Designing a minibinder against a beta/gamma crystallin

The target is a beta/gamma crystallin from Edaphobacter modestus.

Target sequence: MRRGSLLFLSVILLGAKQQPAHYPLPKSADITIGQPQWKQGDIDADSCRQYHLTPEQIRKQFRTYRLLSPGDVHDSYTVFQCWINGTVKVAGKTFTWESRPGNLMETNWPDGAKKMLGGKPSGELKD

Starting binder: QLKPEITAEEAIALGKEAGFIKADAEVTVEVEVVEEDDDDLYQFFYLETEDKTIFAANYLVEDDDVQFNVAPKQ

A model of the two together, with the target as the first chain:
């Protein structure tokens, strides 16, 4: 693999050493949490209806999730067909987020650019 | 074991070193210390210059550098 071995070693070391982007919220952040939504017709509808998040969980996601590339999402995460949308308001500015089971979040906090954040992969790393 | 907190002056100096703040800029700073339920601690800085706002975070429980982000214009 042309850069596979070097890339894997570099990604592991550089990822840990590159200071992966952390996007924690300030205490003053005003969190708004929406209702669970899901794709109709999937067998997950009942599980999706019970999906919910607290402000404490949202703060933990922003604090502990790390910036992902599109390749990371594709290769390491299951994109569940459930989600919750919400906002955070900081210093008079409103930012959005979308959180899914499987430790994925999309947000434009703190710089207005859309980004994907992720926690521990859901175990679908090798599908 | 926690990393030491940094001062407002140190946060400004790091922001200048990292290129987010011009060396001769005037900077207004506010800081919060944030503690989460699982004892995670970080400092959050609001760095205001004449033309931009910078959000910065210094994690005290991890060996990470201070992270800087430029807030969107309005």
């Amino acid at each position: 693999m042309r850069r596979g071995s070097l890339l894997f070693l570099s990604v592991i070391l550089l990822g840990a050493k590159q200071q992966p982007a952390h996007y924690p919220l300030p205490k003053s952040a005003d969190i708004t949490i929406g209702q669970p939504q899901w794709k109709q017709g999937d067998i997950d509808a009942d599980s999706c209806r019970q999906y919910h998040l607290t402000p404490e969980q949202i703060r933990k996601q922003f604090r502990t999730y790390r910036l992902l590339s599109p390749g990371d999402v594709h290769d390491s995460y299951t994109v569940f067909q459930c989600w919750i949308n919400g906002t955070v308001k900081v210093a008079g500015k409103t930012f959005t987020w979308e959180s899914r089971p499987g430790n994925l979040m999309e947000t434009n906090w703190p710089d207005g650019a859309k980004k994907m954040l992720g926690g521990k992969p859901s175990g679908e790393l090798k599908d | 074991q926690l990393k030491p907190e940094i001062t407002a002056e140190e946060a400004i100096a790091l922001g200048k070193e990292a290129g987010f703040i011009k060396a001769d800029a005037e900077v207004t700073v506010e800081v919060e210390v944030v503690e989460e339920d699982d004892d995670d601690l970080y400092q959050f800085f609001y760095l205001e210059t004449e033309d931009k706002t910078i959000f910065a975070a210094n994690y005290l429980v991890e060996d990470d550098d201070v992270q800087f982000n430029v807030a969107p214009k309005q």

Every structure and binding outcome here comes from computational prediction, not from measurement.

Round 1 changes the binder from Y to T at position 46. Modelled with the target, this variant is seemingly a much stronger binder. On strand 2, Y46 lay against the target's P26, V90 and A91 and hydrogen bonded to S28, whereas threonine only grazes A91. Lost contacts don't explain a gain, but the bulky ring may have kept the sheet from settling. T46 joins the baseline.

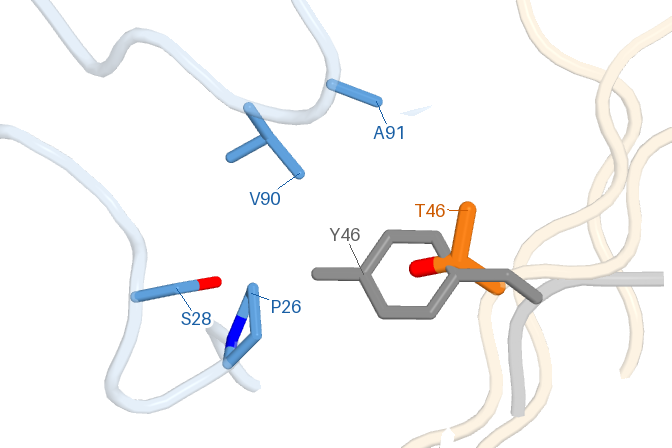
Y to T at position 46, with the old side chain gray, the new one orange, and target residues P26, S28, V90 and A91 blue. In every panel, a dashed line is a polar contact in that particular model; some don't hold up in repeat predictions, and the text doesn't count them.

In round 2, mutating D to Q at position 40 and P to S at position 72 is predicted to make binding much weaker. D40 formed a salt bridge with target R63, while P72, in a loop, nestled against the target's F95, D111 and G112. The variant has no reliable placement, and losing either the charge or the rigid ring could be responsible.

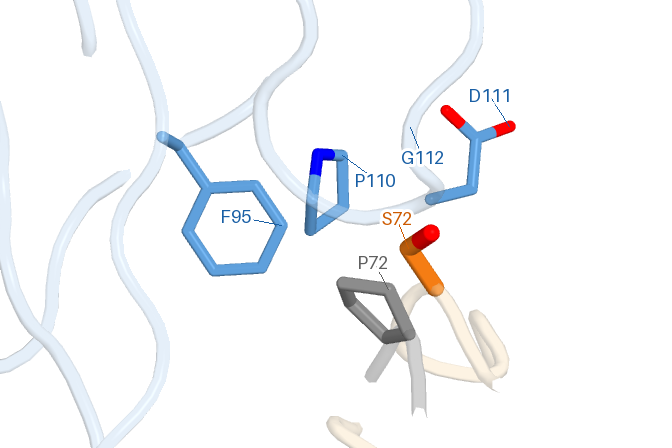
P to S at position 72, beside target F95, P110, D111 and G112.

Round 3 tries E to M at position 32 and F to W at position 44. What this does to predicted binding is reduce it sharply. On strand 1, E32 hydrogen bonded to target S28 and the K27 backbone, bonds that methionine is poorly suited to replace. F44 rested on target P26 and W109, where tryptophan may be too large. No dependable pose emerges.

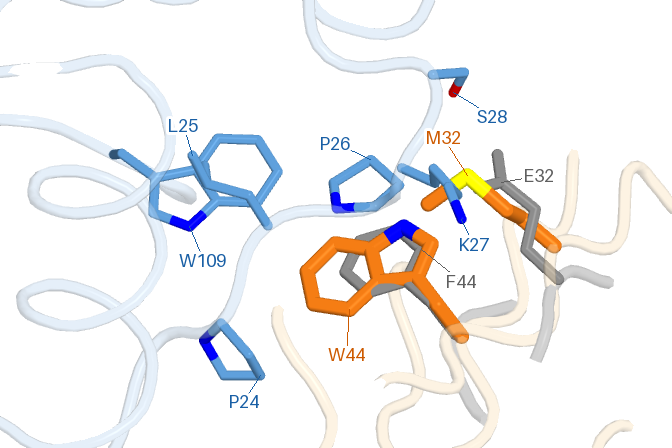
F to W at position 44 and E to M at position 32, overlaid on the baseline pose near target P26, K27, S28 and W109.

The round 4 variant, Y to L at position 59 with P to W at position 72, is modelled as a much weaker binder. On strand 3, Y59 touched target H22 and P24 and hydrogen bonded to the R63 backbone, but leucine holds no steady contact. W72 meets target K93 and gives up proline's contacts with F95, D111 and G112. The binder's E32 and E36 also lose bonds, suggesting a wider disturbance.

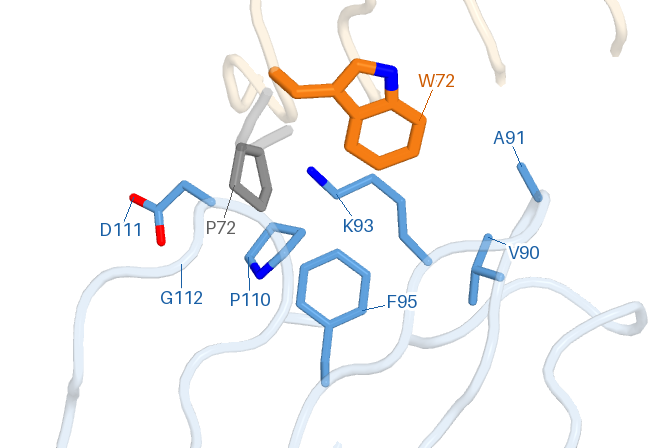
P to W at position 72, with target K93, F95, D111 and G112.

If the binder takes E to H at position 36 and F to Y at position 44, as in round 5, it is expected to bind far less strongly. Histidine removes the negative charge that paired with target R63, and tyrosine adds a hydroxyl near the target's nonpolar P26 and W109. Either could hurt, but the modelled complex is too uncertain to say.

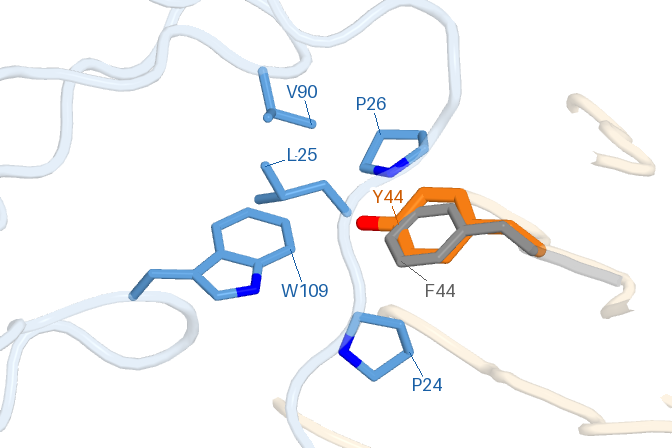
F to Y at position 44, overlaid on the baseline pose near target L25, P26 and W109.

Round 6 brings V to Q at position 34 and N to R at position 69, and the effect on predicted binding is to reduce it. Position 34 still touches target K27, and position 69 still touches target P110. The binder's Q67 loses its hydrogen bond to the target's H22 backbone, which may account for the decline.

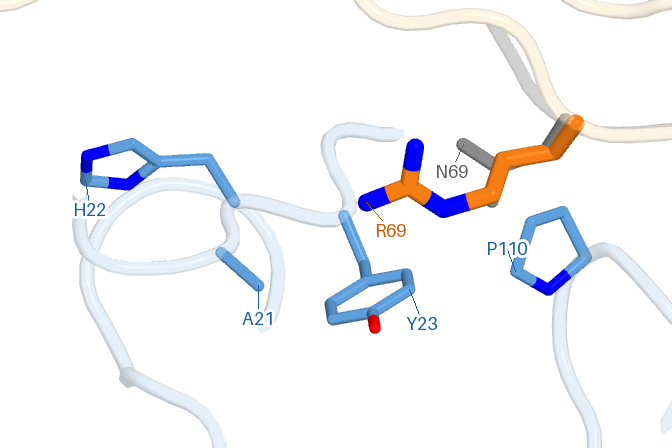
N to R at position 69, beside target H22, Y23 and P110.

With E to Q at position 36 and F to Y at position 55, the round 7 variant looks far weaker when modelled with the target. F55, on strand 3, sat among the target's V90, A91, F95, W109 and P110, a greasy patch where burying a hydroxyl could be costly. Glutamine also cannot keep the salt bridge to target R63. Without a trustworthy pose, both explanations remain open.

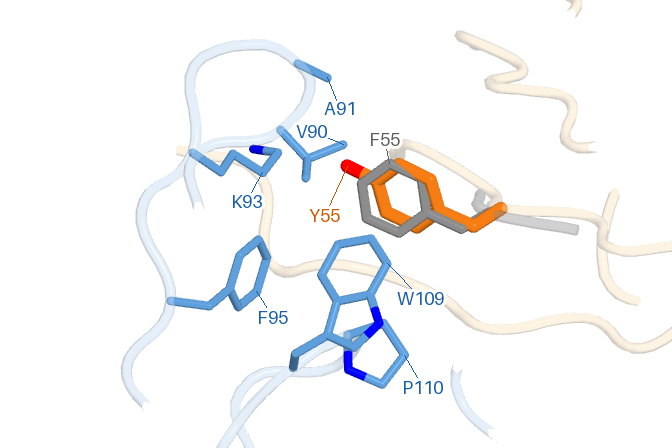
F to Y at position 55, overlaid on the baseline pose among target V90, F95, W109 and P110.

Given V to W at position 70 and Q to S at position 74 in round 8, the binder is predicted to hold on much less strongly. V70 only brushed target P110 and D111, and Q74 only brushed target K93. Such light contacts don't explain why the variant finds no convincing fit.

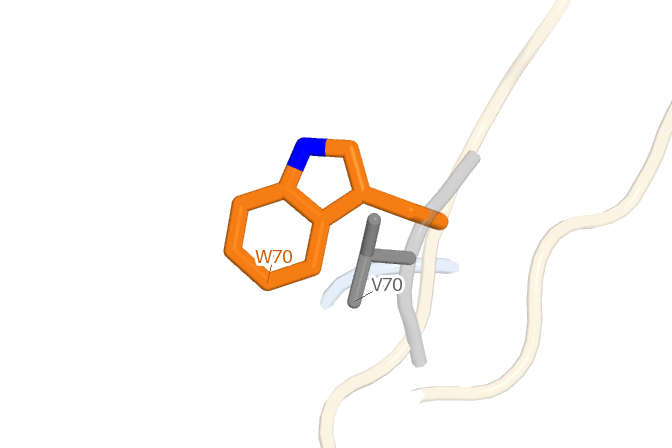
V to W at position 70, with no target residue close enough to draw.

Round 9 pairs Y to L at position 42 with K to M at position 73, which cuts predicted binding steeply. Y42, on strand 2, lay against target P24 and R63 and hydrogen bonded to the L25 backbone, while K73 scarcely reached the target. Losing the tyrosine seems the likelier cause, though neither mutation is tested alone and the new pose is uncertain.

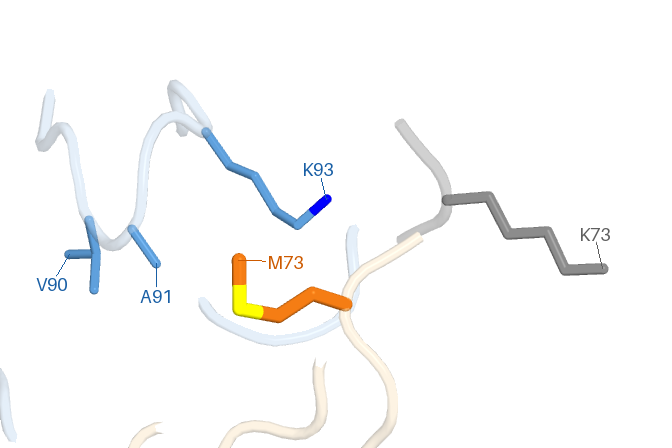
K to M at position 73, overlaid on the baseline pose near target V90, A91 and K93.

Round 10 changes only A to V at position 71, and the modelled variant is seemingly a much weaker binder. This loop alanine sat against target K93. With valine the binder has no clear placement, which suggests there is little room for a branched side chain.

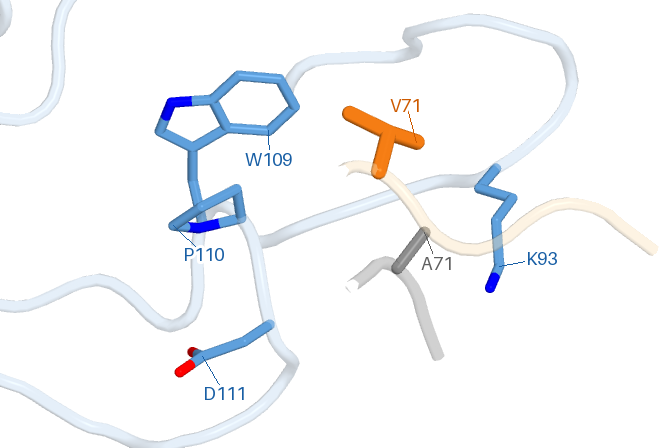
A to V at position 71, beside target K93, W109, P110 and D111.

If round 11's T to Q at position 53 and F to R at position 55 are applied, binding is expected to be far weaker. T53 leaned on target K93, and F55 occupied the nonpolar patch around target F95 and W109. A charge probably suits that patch poorly, but the complex is unresolved and the glutamine may contribute too.

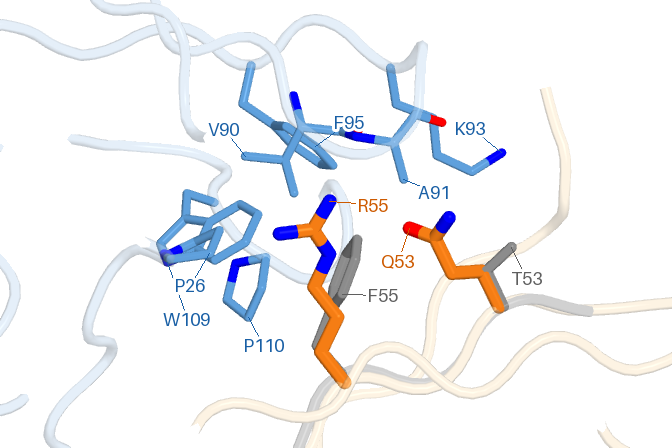
F to R at position 55 and T to Q at position 53, overlaid on the baseline pose near target V90, K93, F95 and W109.

Round 12 makes F to R at position 44 and P to G at position 72. What this does to computed binding is lower it greatly. Arginine replaces a ring that met target P26 and W109, and glycine removes the one that met target F95, perhaps loosening the loop as well. The variant cannot be placed reliably.

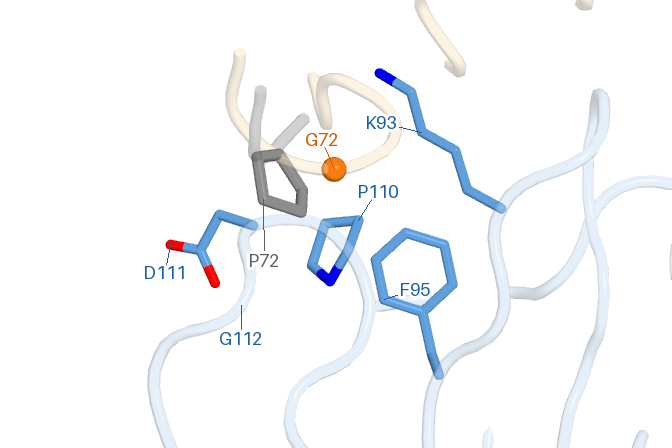
P to G at position 72, with target K93, F95, D111 and G112.

The round 13 variant, Y to K at position 42 with A to K at position 71, is modelled as a far weaker binder. The old residues touched target R63 and K93, respectively, so each lysine would arrive beside another positive charge. Repulsion is plausible, though no firm pose shows it. Uncharged replacements also fared poorly in rounds 9 and 10, so shape may matter as much.

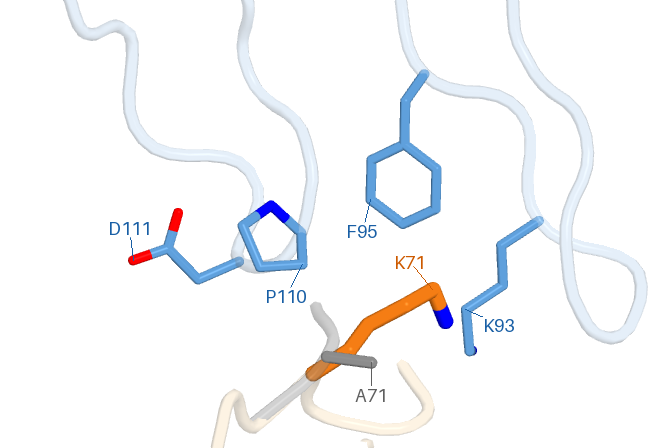
A to K at position 71, overlaid on the baseline pose near target K93, F95, P110 and D111.

With E to F at position 36 and V to N at position 61 in round 14, the binder is predicted to bind more strongly. F36 trades a salt bridge for broader packing along the target's helix, at R59, K60, R63 and T64. V61 had no steady contact, but N61 hydrogen bonds to target R63, and the binder's E62 gains a salt bridge to that arginine. Together these seem to outweigh packing lost by the binder's D40, A57 and Y59. Both mutations enter the baseline.

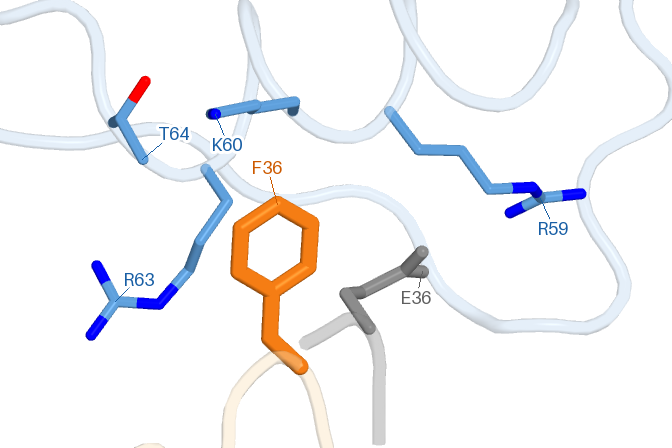
E to F at position 36, beside target R59, K60, R63 and T64.

Round 15 tries V to L at position 33 and Q to N at position 74, and the effect on predicted binding is to improve it. V33 only grazed target K27, whereas L33 hydrogen bonds to it through the binder's backbone. N74 gives up packing on target K93 and a hydrogen bond to the T94 backbone. The binder's E32, F44 and F55 gain contacts with target K27, L25 and P110, respectively, so the sheet may sit more snugly. Both mutations are carried forward.

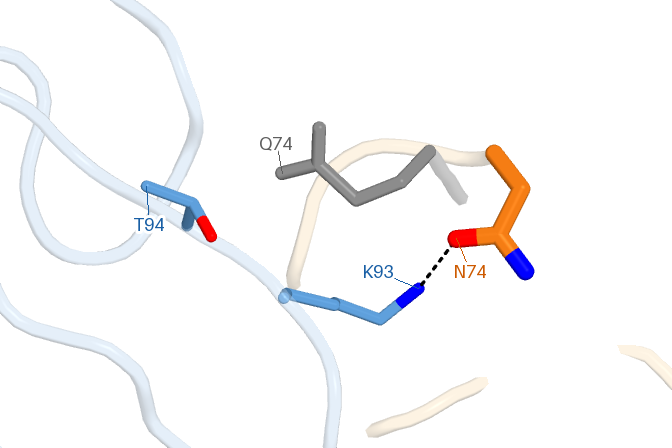
Q to N at position 74, with target K93 and T94.

Round 16 changes L to I at position 33, giving a variant that is modelled as a much weaker binder. The backbone hydrogen bond to target K27 disappears, and the binder's E32, F36 and T53 lose packing, although its A57 and Y59 regain contacts. Isoleucine, like the earlier valine, branches next to the backbone, which may keep strand 1 from lining up with the target. L33 stays.

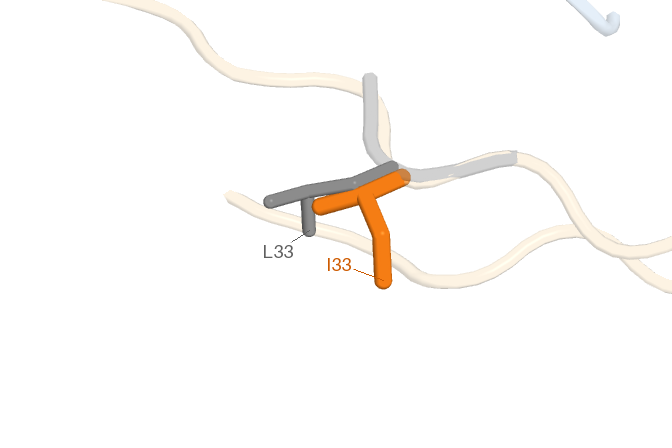
L to I at position 33, with no target residue near enough to show.

The best design is the one from round 15, which carries L33, F36, T46, N61 and N74. Its interface is confidently modelled, and it is predicted to bind far better than the starting binder.

Final binder: QLKPEITAEEAIALGKEAGFIKADAEVTVEVELVEFDDDDLYQFFTLETEDKTIFAANYLNEDDDVQFNVAPKN

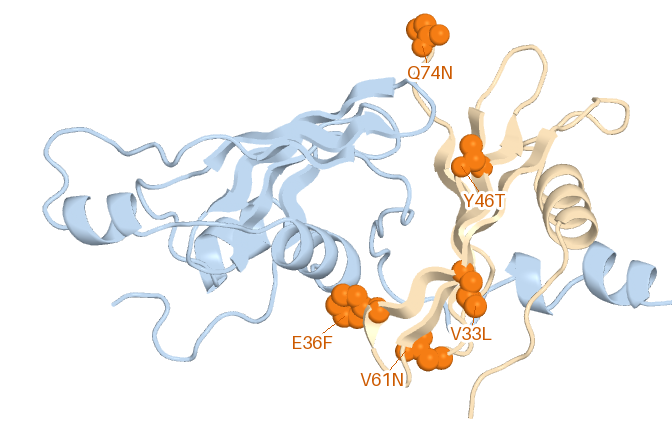
The final complex, with the target pale blue, the binder pale orange and side chains that differ from the start as orange spheres.

The predictions favor a binder that covers the target's nonpolar surface with rings: F44 against target P26 and W109, F55 in the patch around target V90 and F95, and P72 against target F95. Around these, they favor side chains that hydrogen bond to the target's backbone from H22 to S28, as the binder's E32, Y42, Y59 and Q67 do. At the target's helix, they favor an aromatic F36 alongside an acidic partner for target R63, such as the binder's D40. Most of these preferences rest on modelled contacts and paired mutations, so individual credit is uncertain.

The clearest predicted preferences come from single mutations in the binder: threonine over tyrosine at 46, alanine over valine at 71, and leucine over isoleucine at 33. More tentatively, the predictions argue against adding hydroxyls or charges at 44 and 55, removing the rings at 42, 59 and 72, and placing positive side chains beside the target's R63 and K93.